# Reading an antibody interface with a MerR family transcriptional regulator

Our target is a MerR family transcriptional regulator from Actinomycetes: MRIGDAAAAAGTTARALRFYEQRGLLPPPARTPTGQRQYGAADVALVRVIRELLALGLTIEDLRTRADRLPLLAQDPPPPCGSGGSGSSGDGFAPVVDRRIAALDEEIARLTRQREELARRASPVAG

Our starting antibody Fv is: VH: QVQLVQSGAEVKKPGASVKVSCKASGYTFKYLAMHWVRQAPGQGLEWMGYIVPIYDWEKYNEKFKGKATMTSDTSASTAYMELSSLRSDDTAVYYCARTELFSVGFAYWGQGTTVTVSS VL: DIVMTQSPSTLSASVGDRVTITCKASQSINKNLAWYQQKPGKAPKLLISDATSLNSGVPSRFSGSGSGTEFTLTISSLQPDDFATYFCQQEQTSTPTFGQGTKLEIK

Predicted starting complex, target first:
Amino acid sequence: MRIGDAAAAAGTTARALRFYEQRGLLPPPARTPTGQRQYGAADVALVRVIRELLALGLTIEDLRTRADRLPLLAQDPPPPCGSGGSGSSGDGFAPVVDRRIAALDEEIARLTRQREELARRASPVAG
Amino acid sequence: QVQLVQSGAEVKKPGASVKVSCKASGYTFKYLAMHWVRQAPGQGLEWMGYIVPIYDWEKYNEKFKGKATMTSDTSASTAYMELSSLRSDDTAVYYCARTELFSVGFAYWGQGTTVTVSS
Amino acid sequence: DIVMTQSPSTLSASVGDRVTITCKASQSINKNLAWYQQKPGKAPKLLISDATSLNSGVPSRFSGSGSGTEFTLTISSLQPDDFATYFCQQEQTSTPTFGQGTKLEIK
């Protein structure tokens, strides 16, 4: 399929597909004899994985450093979680996800302190 | 169980080329990158690059661009690494390796292919 | 590229000894570090992933610690099977790099 149809199938734009290719998240697509980009179902599945991970708060850089593992997540059906034989608890993105979770926990702690401070100042009773 | 079985040792003259194979079994070959790592005699390990078979998508360590070419045959579940214009300092053991699905590191390695370049 | 520096380069020890090998990264790699054991003529064997997680089938006398730029591999009571070369490897970036190795020899 052409870039416009692939973008629509993945729920995004042709500009986003070119951006992902430029940033190394997608392979260079196959070309027609006239030089037009050509996409298959595997390409669309990969774009959907990229979009889902970005929506979860991962960055473009996080995905680029793990580009070798993105196609596995896009297979149909996807691999079962926890199928590693190493005794490890994570997928190839576990360190990246842990960093994002730690950053979120830190922000939650900060906002909680701010809310508690406001609540104390608003209290009409000593205590 | 994941297995990576490499082609046998090669002895080559300078200027020749060599193509090392790595046959994979026990997982869905086409969706996961196959990495190549070299080890010169008495030396440490050096990452060369990978190929993702479903896309023929290659990433090379800059040191090996133009020297190494990585390809695959999905129907044979086999990855290939070709070295061109061999020199004596290309003498090494070449490994194929697969990353772990859920943790850092290469959990699965081929047995290695010794390439010897001598005049 | 992130440079991984191991120390010592060679370590002589006896069966029953406690040994420690260190690995330093040229920049923070968080916990994105693996440890390998390699015996002559054999492929590397993954010992530890994510700096501290023991790989399946690896004896509990092996342990890893550290985060950021400094990491250690410890063998609590050295066994005859443990005489080998040990490598660290980072996966913080899409270009993995290895330490130069530490050869553990029998005294």

Every structure and every effect on binding we discuss is predicted by computer, not measured.

## The two CDR1 loops

We begin with alanine in place of L:Asn32 (each chain is numbered sequentially; H: and L: mark the antibody's heavy and light chains, and target residues have no prefix). The asparagine only grazes Arg66, Pro95 and Arg99. Predicted binding is about the same, so the starting design remains the parent, our best so far. Alanine still brushes Arg66 and Pro95, suggesting that the amide adds little here.

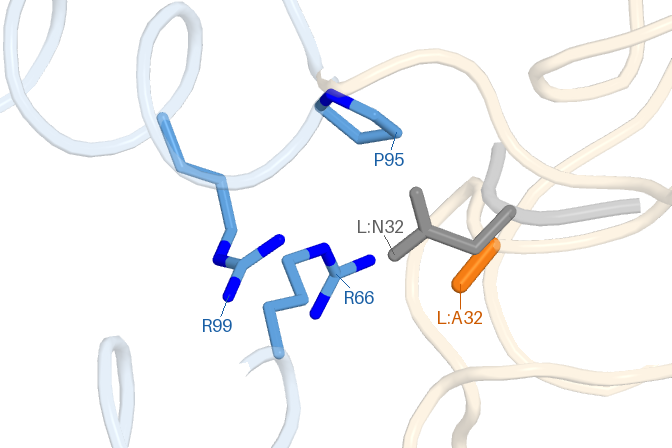
Alanine (orange) in place of L:Asn32 (gray), with target residues Arg66, Pro95 and Arg99 in blue. Only one of the repeated predictions is pictured each time, with dashes for its possible hydrogen bonds; the description keeps to bonds found in a majority of the models.

Now take phenylalanine in place of H:Leu32, which rests against Leu72. This mutant is predicted to bind better and becomes the parent. The ring keeps the same partner, perhaps covering that hydrophobic side chain more fully. Elsewhere, L:Ser94 gains a hydrogen bond to Arg64, while H:Tyr31 loses its packing with Pro71 and its backbone bond to Leu72.

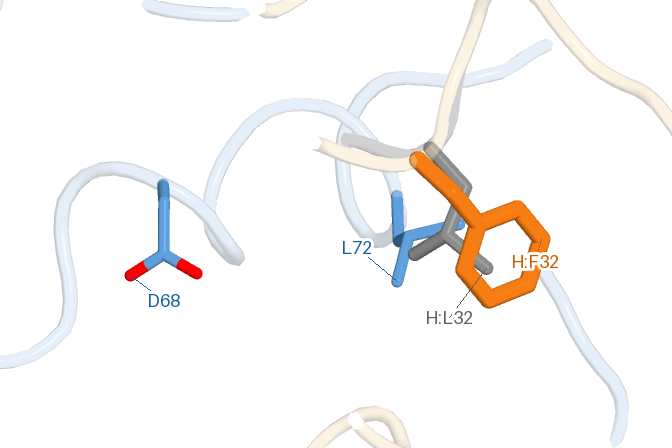
Phenylalanine in place of H:Leu32, with Asp68 and Leu72.

## Heavy-chain CDR2 and CDR3

Here are two mutations together: serine in place of H:Val52, which lies against Pro71, and isoleucine in place of H:Phe102, which contacts Leu73, Phe93 and Val96 and shares a backbone hydrogen bond with Gly92. The predicted loss is large, and the model cannot place the antibody reliably. Lost hydrophobic packing may be responsible, but we cannot apportion the blame.

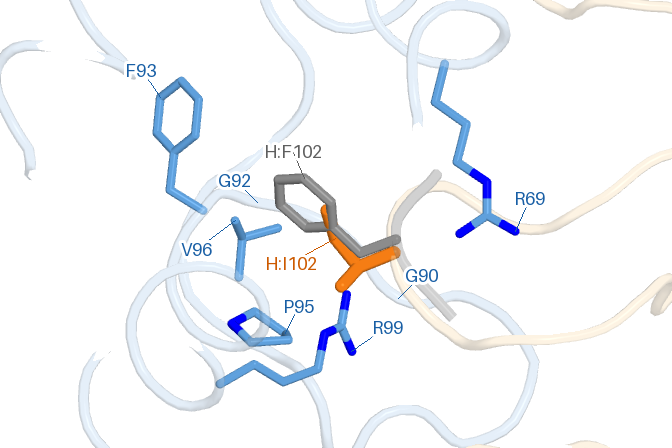
Isoleucine in place of H:Phe102, with Gly92, Phe93 and Val96.

What about arginine in place of H:Val52, changing only that Pro71 contact? By the model, this mutant is far less likely to bind. No trustworthy pose emerges. A long, charged side chain probably fits poorly where compact, nonpolar valine meets the proline ring.

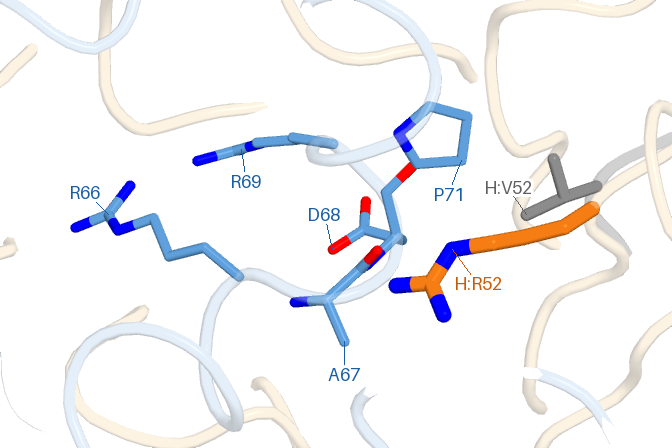
Arginine in place of H:Val52, laid onto the parent's pose, with Asp68, Arg69 and Pro71.

Next comes methionine in place of H:Phe102, the ring against Leu73, Phe93 and Val96. The mutant is level by the score, and we keep the parent. Methionine gives up that packing and the Gly92 bond, making a backbone hydrogen bond to Arg66 instead. Apparently this loop has more than one acceptable arrangement.

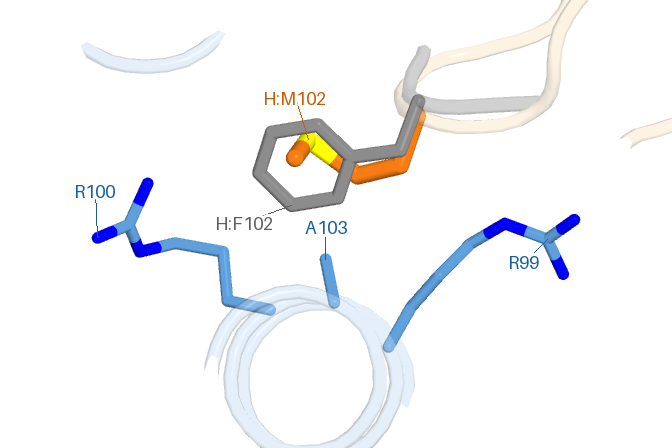
Methionine in place of H:Phe102, with the parent laid onto the new pose, near Arg99, Arg100 and Ala103.

Further along the loop, we put asparagine in place of H:Tyr108, which has no lasting contact with the target. Predicted binding hardly moves, and tyrosine stays. Asparagine makes no stable contact either, which likely explains the tolerance. Arg69 trades its hydrogen bond with H:Thr99 for one with the H:Glu100 backbone.

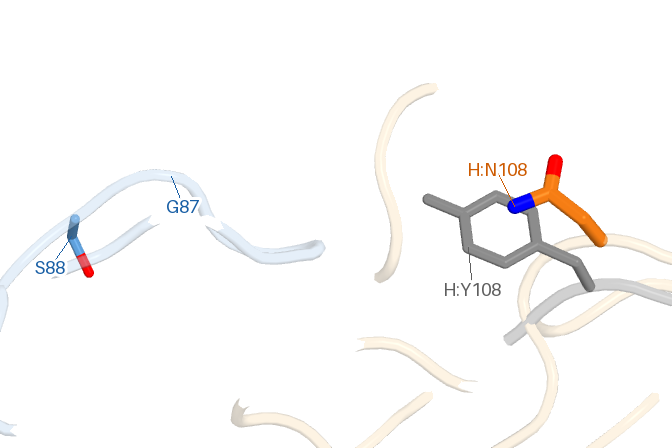
Asparagine in place of H:Tyr108, with Gly87 and Ser88.

Consider a charge reversal: arginine in place of H:Glu100, which just skims Arg69. There is no clear predicted gain or loss, so the parent stands. Arginine skims Arg69 too, and H:Phe102 now leans on that target residue. Since either charge is tolerated, the glutamate is probably not an important electrostatic partner.

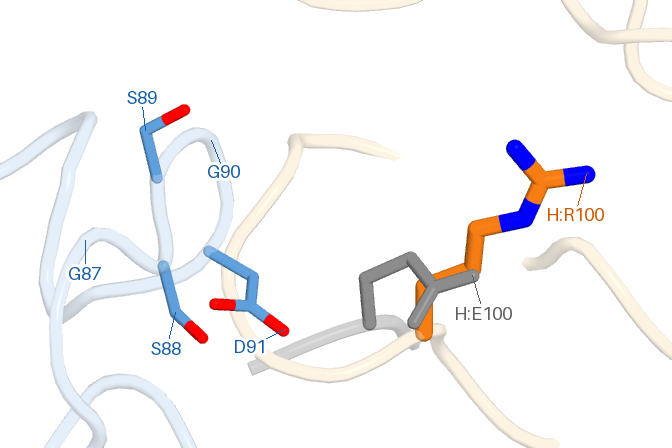
Arginine in place of H:Glu100, with the target stretch from Gly87 to Asp91.

Back in CDR2, we try arginine in place of H:Tyr55. The tyrosine sits among Pro27, Ala42, Leu46 and Pro71 and hydrogen-bonds to the Ala42 backbone. This mutant is predicted to bind far worse. We have no dependable structure, but that nonpolar patch plausibly suits an aromatic ring much better than a charge.

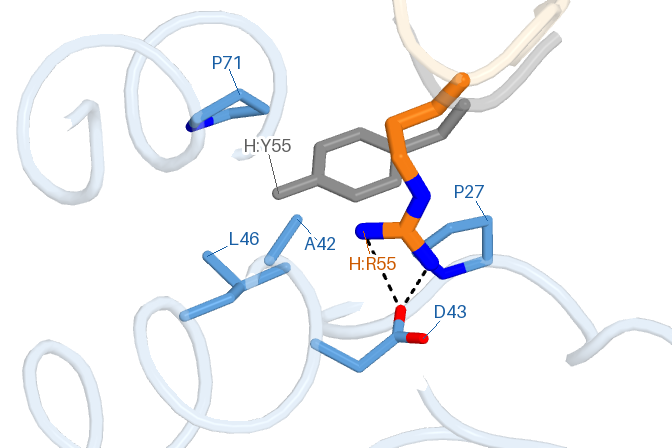
Arginine in place of H:Tyr55, with Pro27, Ala42, Leu46 and Pro71.

## Contacts across both chains

We now combine serine in place of H:Tyr31, which rests on Gln75, with leucine in place of L:Ser94, which hydrogen-bonds to Arg64. The pair is far inferior by the score, and its pose is uncertain. Serine lacks the ring's surface and leucine lacks the hydroxyl, so either mutation, or both, could matter.

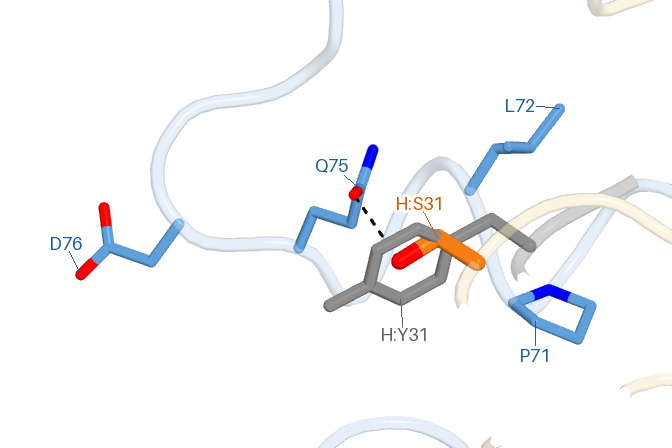
Serine in place of H:Tyr31, with Pro71, Leu72 and Gln75.

Suppose we put tyrosine in place of H:Trp57, whose indole spans Gly24, Leu25, Leu26 and Pro27. We get a large predicted loss, with no convincing placement on the target. The likely lesson is that being aromatic is insufficient: covering this loop may take the breadth of two fused rings.

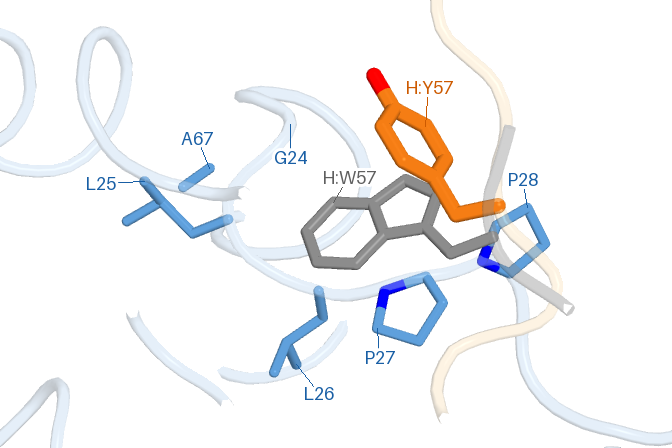
Tyrosine in place of H:Trp57, laid onto the parent's pose, with Gly24 through Pro28.

Our next mutant has serine in place of H:Phe102, the partner of Leu73, Phe93 and Val96, and arginine in place of L:Ser56, which touches Gly87 and bonds to its backbone. By the model, it is about as likely to bind as the parent, which we retain. The new serine only brushes Arg66, Gly92 and Pro95, and the arginine finds no steady partner. Neither original side chain seems essential in this parent.

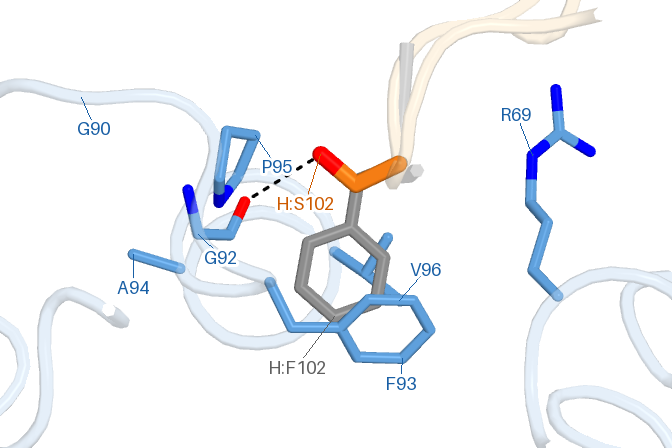
Serine in place of H:Phe102, with Gly92, Phe93 and Pro95.

## The two CDR3 loops

Turn to glycine in place of L:Thr93, which makes glancing contact with Thr65. This is a predicted gain, and we carry it forward. Glycine itself merely grazes Arg64, but the L:Gln92 backbone now bonds to Arg64, L:Asp50 forms a salt bridge with Arg66, and H:Phe102 settles against Arg69.

In exchange, the hydrogen bonds from H:Thr99 to Arg69 and from L:Ser94 to Arg64 disappear, as does the packing of H:Leu101 on Leu72. Glycine's backbone freedom may let its neighbors approach the target's arginines more favorably.

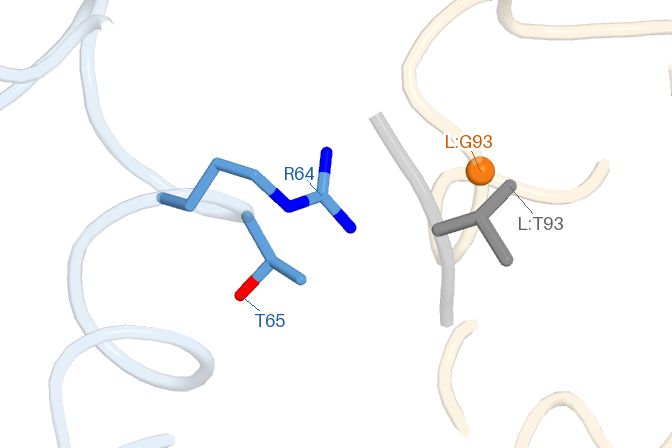
Glycine in place of L:Thr93, with Arg64 and Thr65.

On this parent, we put serine in place of H:Thr99, which lies against Arg69. The mutant is inferior by the score and is set aside. Serine hydrogen-bonds to Arg69 and H:Leu101 regains Leu72, but H:Phe102 loses its packing on Arg69. The new bond apparently does not repay the lost packing.

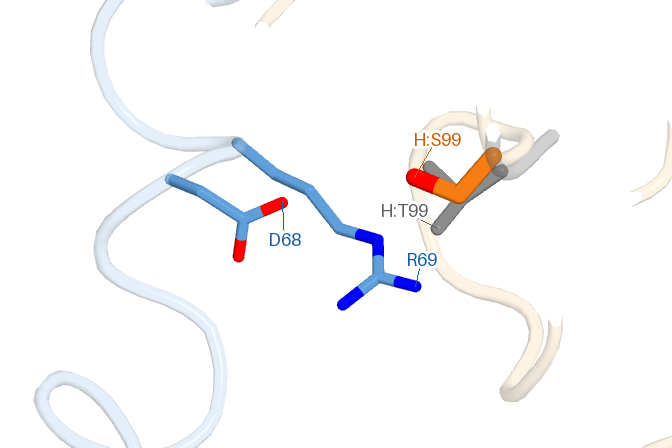
Serine in place of H:Thr99, with Asp68 and Arg69.

Now pair serine in place of H:Thr99 with glycine in place of H:Leu101. Both old residues meet Arg69, threonine by packing and leucine through a backbone hydrogen bond. The double mutant is predicted to bind better and becomes the parent. Glycine keeps the backbone bond, while serine scarcely reaches Arg69. Because serine alone is a predicted loss, glycine makes the difference, at least alongside serine. The contacts do not show why, though added flexibility is one possibility.

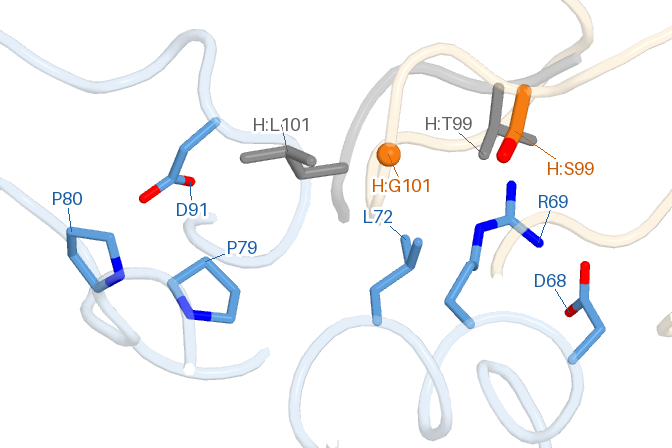
Glycine in place of H:Leu101 and serine in place of H:Thr99, with Asp68, Arg69 and Leu72.

## Around the target's Arg66 to Leu73 stretch

We return to CDR2 with leucine in place of H:Trp57, which now covers Ala67 as well as Gly24 through Pro27. Binding is far less likely, by the model. The antibody shifts, leucine only grazes Ala67, H:His35 loses its bond to Asp68, and H:Tyr55 lets go of Ala42. New contacts with Pro71, Pro95 and Asp98 do not compensate. Like tyrosine, leucine seems too small to anchor this site.

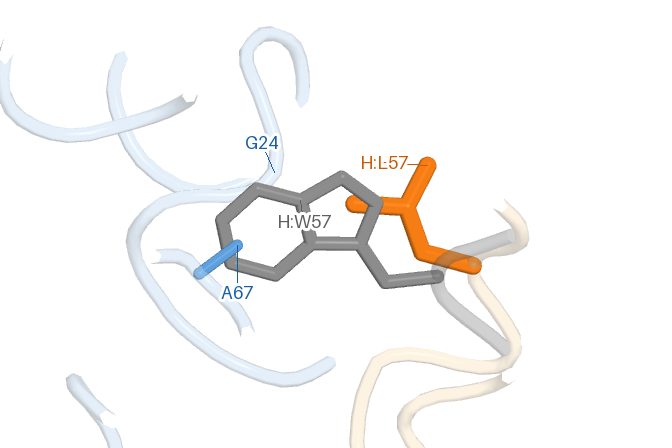
Leucine in place of H:Trp57, with the parent laid onto the new pose, near Gly24 and Ala67.

Take histidine in place of H:Phe102 together with serine in place of L:Asp50. The phenylalanine contacts Arg69, Leu72, Leu73, Gly92 and Phe93, with a backbone bond to Arg66. The aspartate touches Pro95 and forms the Arg66 salt bridge. The result is a large predicted loss. In a shifted pose, histidine keeps only Leu72 and Leu73, serine has no lasting contact, and H:Gly101 loses its bond to Arg69. Earlier tolerance at H:Phe102 points toward the salt bridge, but that involves a different parent, and neither mutation is isolated here.

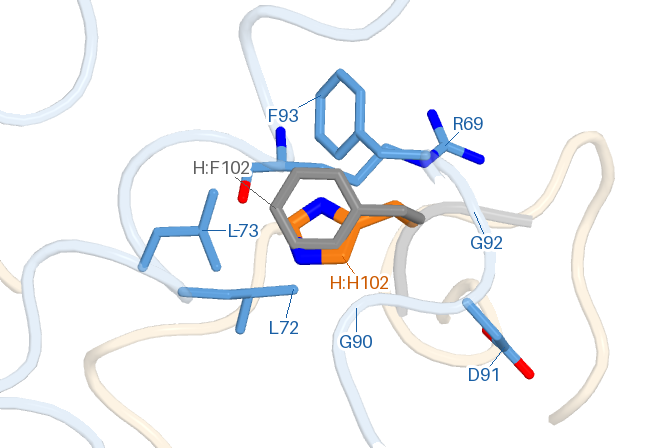
Histidine in place of H:Phe102, with Arg69, Leu72, Leu73 and Phe93.

And lysine in place of H:Ala33, whose methyl group sits against Asp68? This mutant is far inferior by the score, with no reliable pose to inspect. Opposite charges can attract, but lysine probably lacks room, since H:His35 and H:Tyr50 also gather around Asp68.

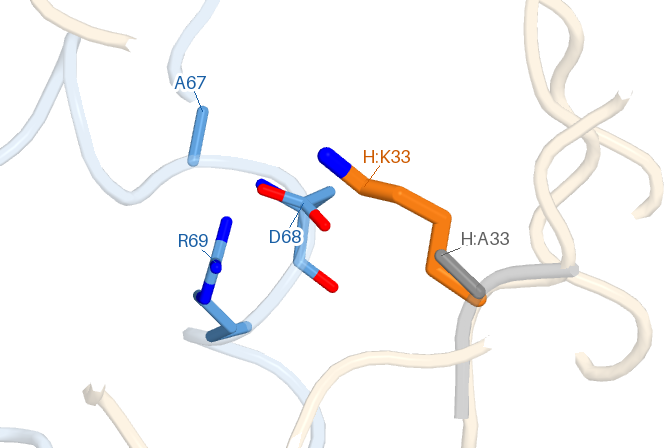
Lysine in place of H:Ala33, laid onto the parent's pose, with Ala67, Asp68 and Arg69.

## The whole interface

Our best design carries phenylalanine in place of H:Leu32, serine in place of H:Thr99, and glycine in place of both H:Leu101 and L:Thr93. It is predicted to bind far better than the start, with moderate confidence in the modelled interface.

Its sequence is: VH: QVQLVQSGAEVKKPGASVKVSCKASGYTFKYFAMHWVRQAPGQGLEWMGYIVPIYDWEKYNEKFKGKATMTSDTSASTAYMELSSLRSDDTAVYYCARSEGFSVGFAYWGQGTTVTVSS VL: DIVMTQSPSTLSASVGDRVTITCKASQSINKNLAWYQQKPGKAPKLLISDATSLNSGVPSRFSGSGSGTEFTLTISSLQPDDFATYFCQQEQGSTPTFGQGTKLEIK

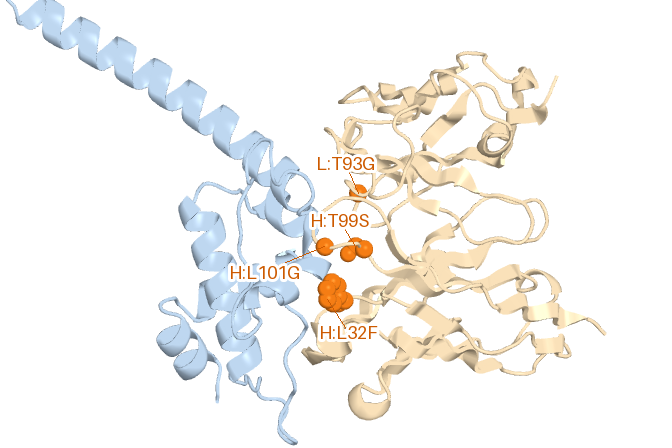
The whole complex, with the target pale blue, the antibody pale orange and side chains that differ from the start as orange spheres.

So what does this target want? The predictions favor a broad tryptophan at H:57 over the Gly24 to Pro27 loop, tyrosine at H:55 in the nonpolar patch around Ala42, compact valine at H:52 against Pro71, and phenylalanine at H:32 on Leu72. Asp68 appears to suit a small H:Ala33 and a hydrogen bond from H:His35.

In the favored model, the acidic L:Asp50 and L:Glu91 meet Arg66 and Arg69, and glycines at L:93 and H:101, the latter tested only with H:Ser99, accompany backbone bonds to Arg64 and Arg69. Positions L:32, H:100, H:102 and H:108 look more forgiving, at least in the earlier parents. Above all, the predictions argue against shrinking H:Trp57 or putting long, positively charged side chains at H:33, H:52 or H:55.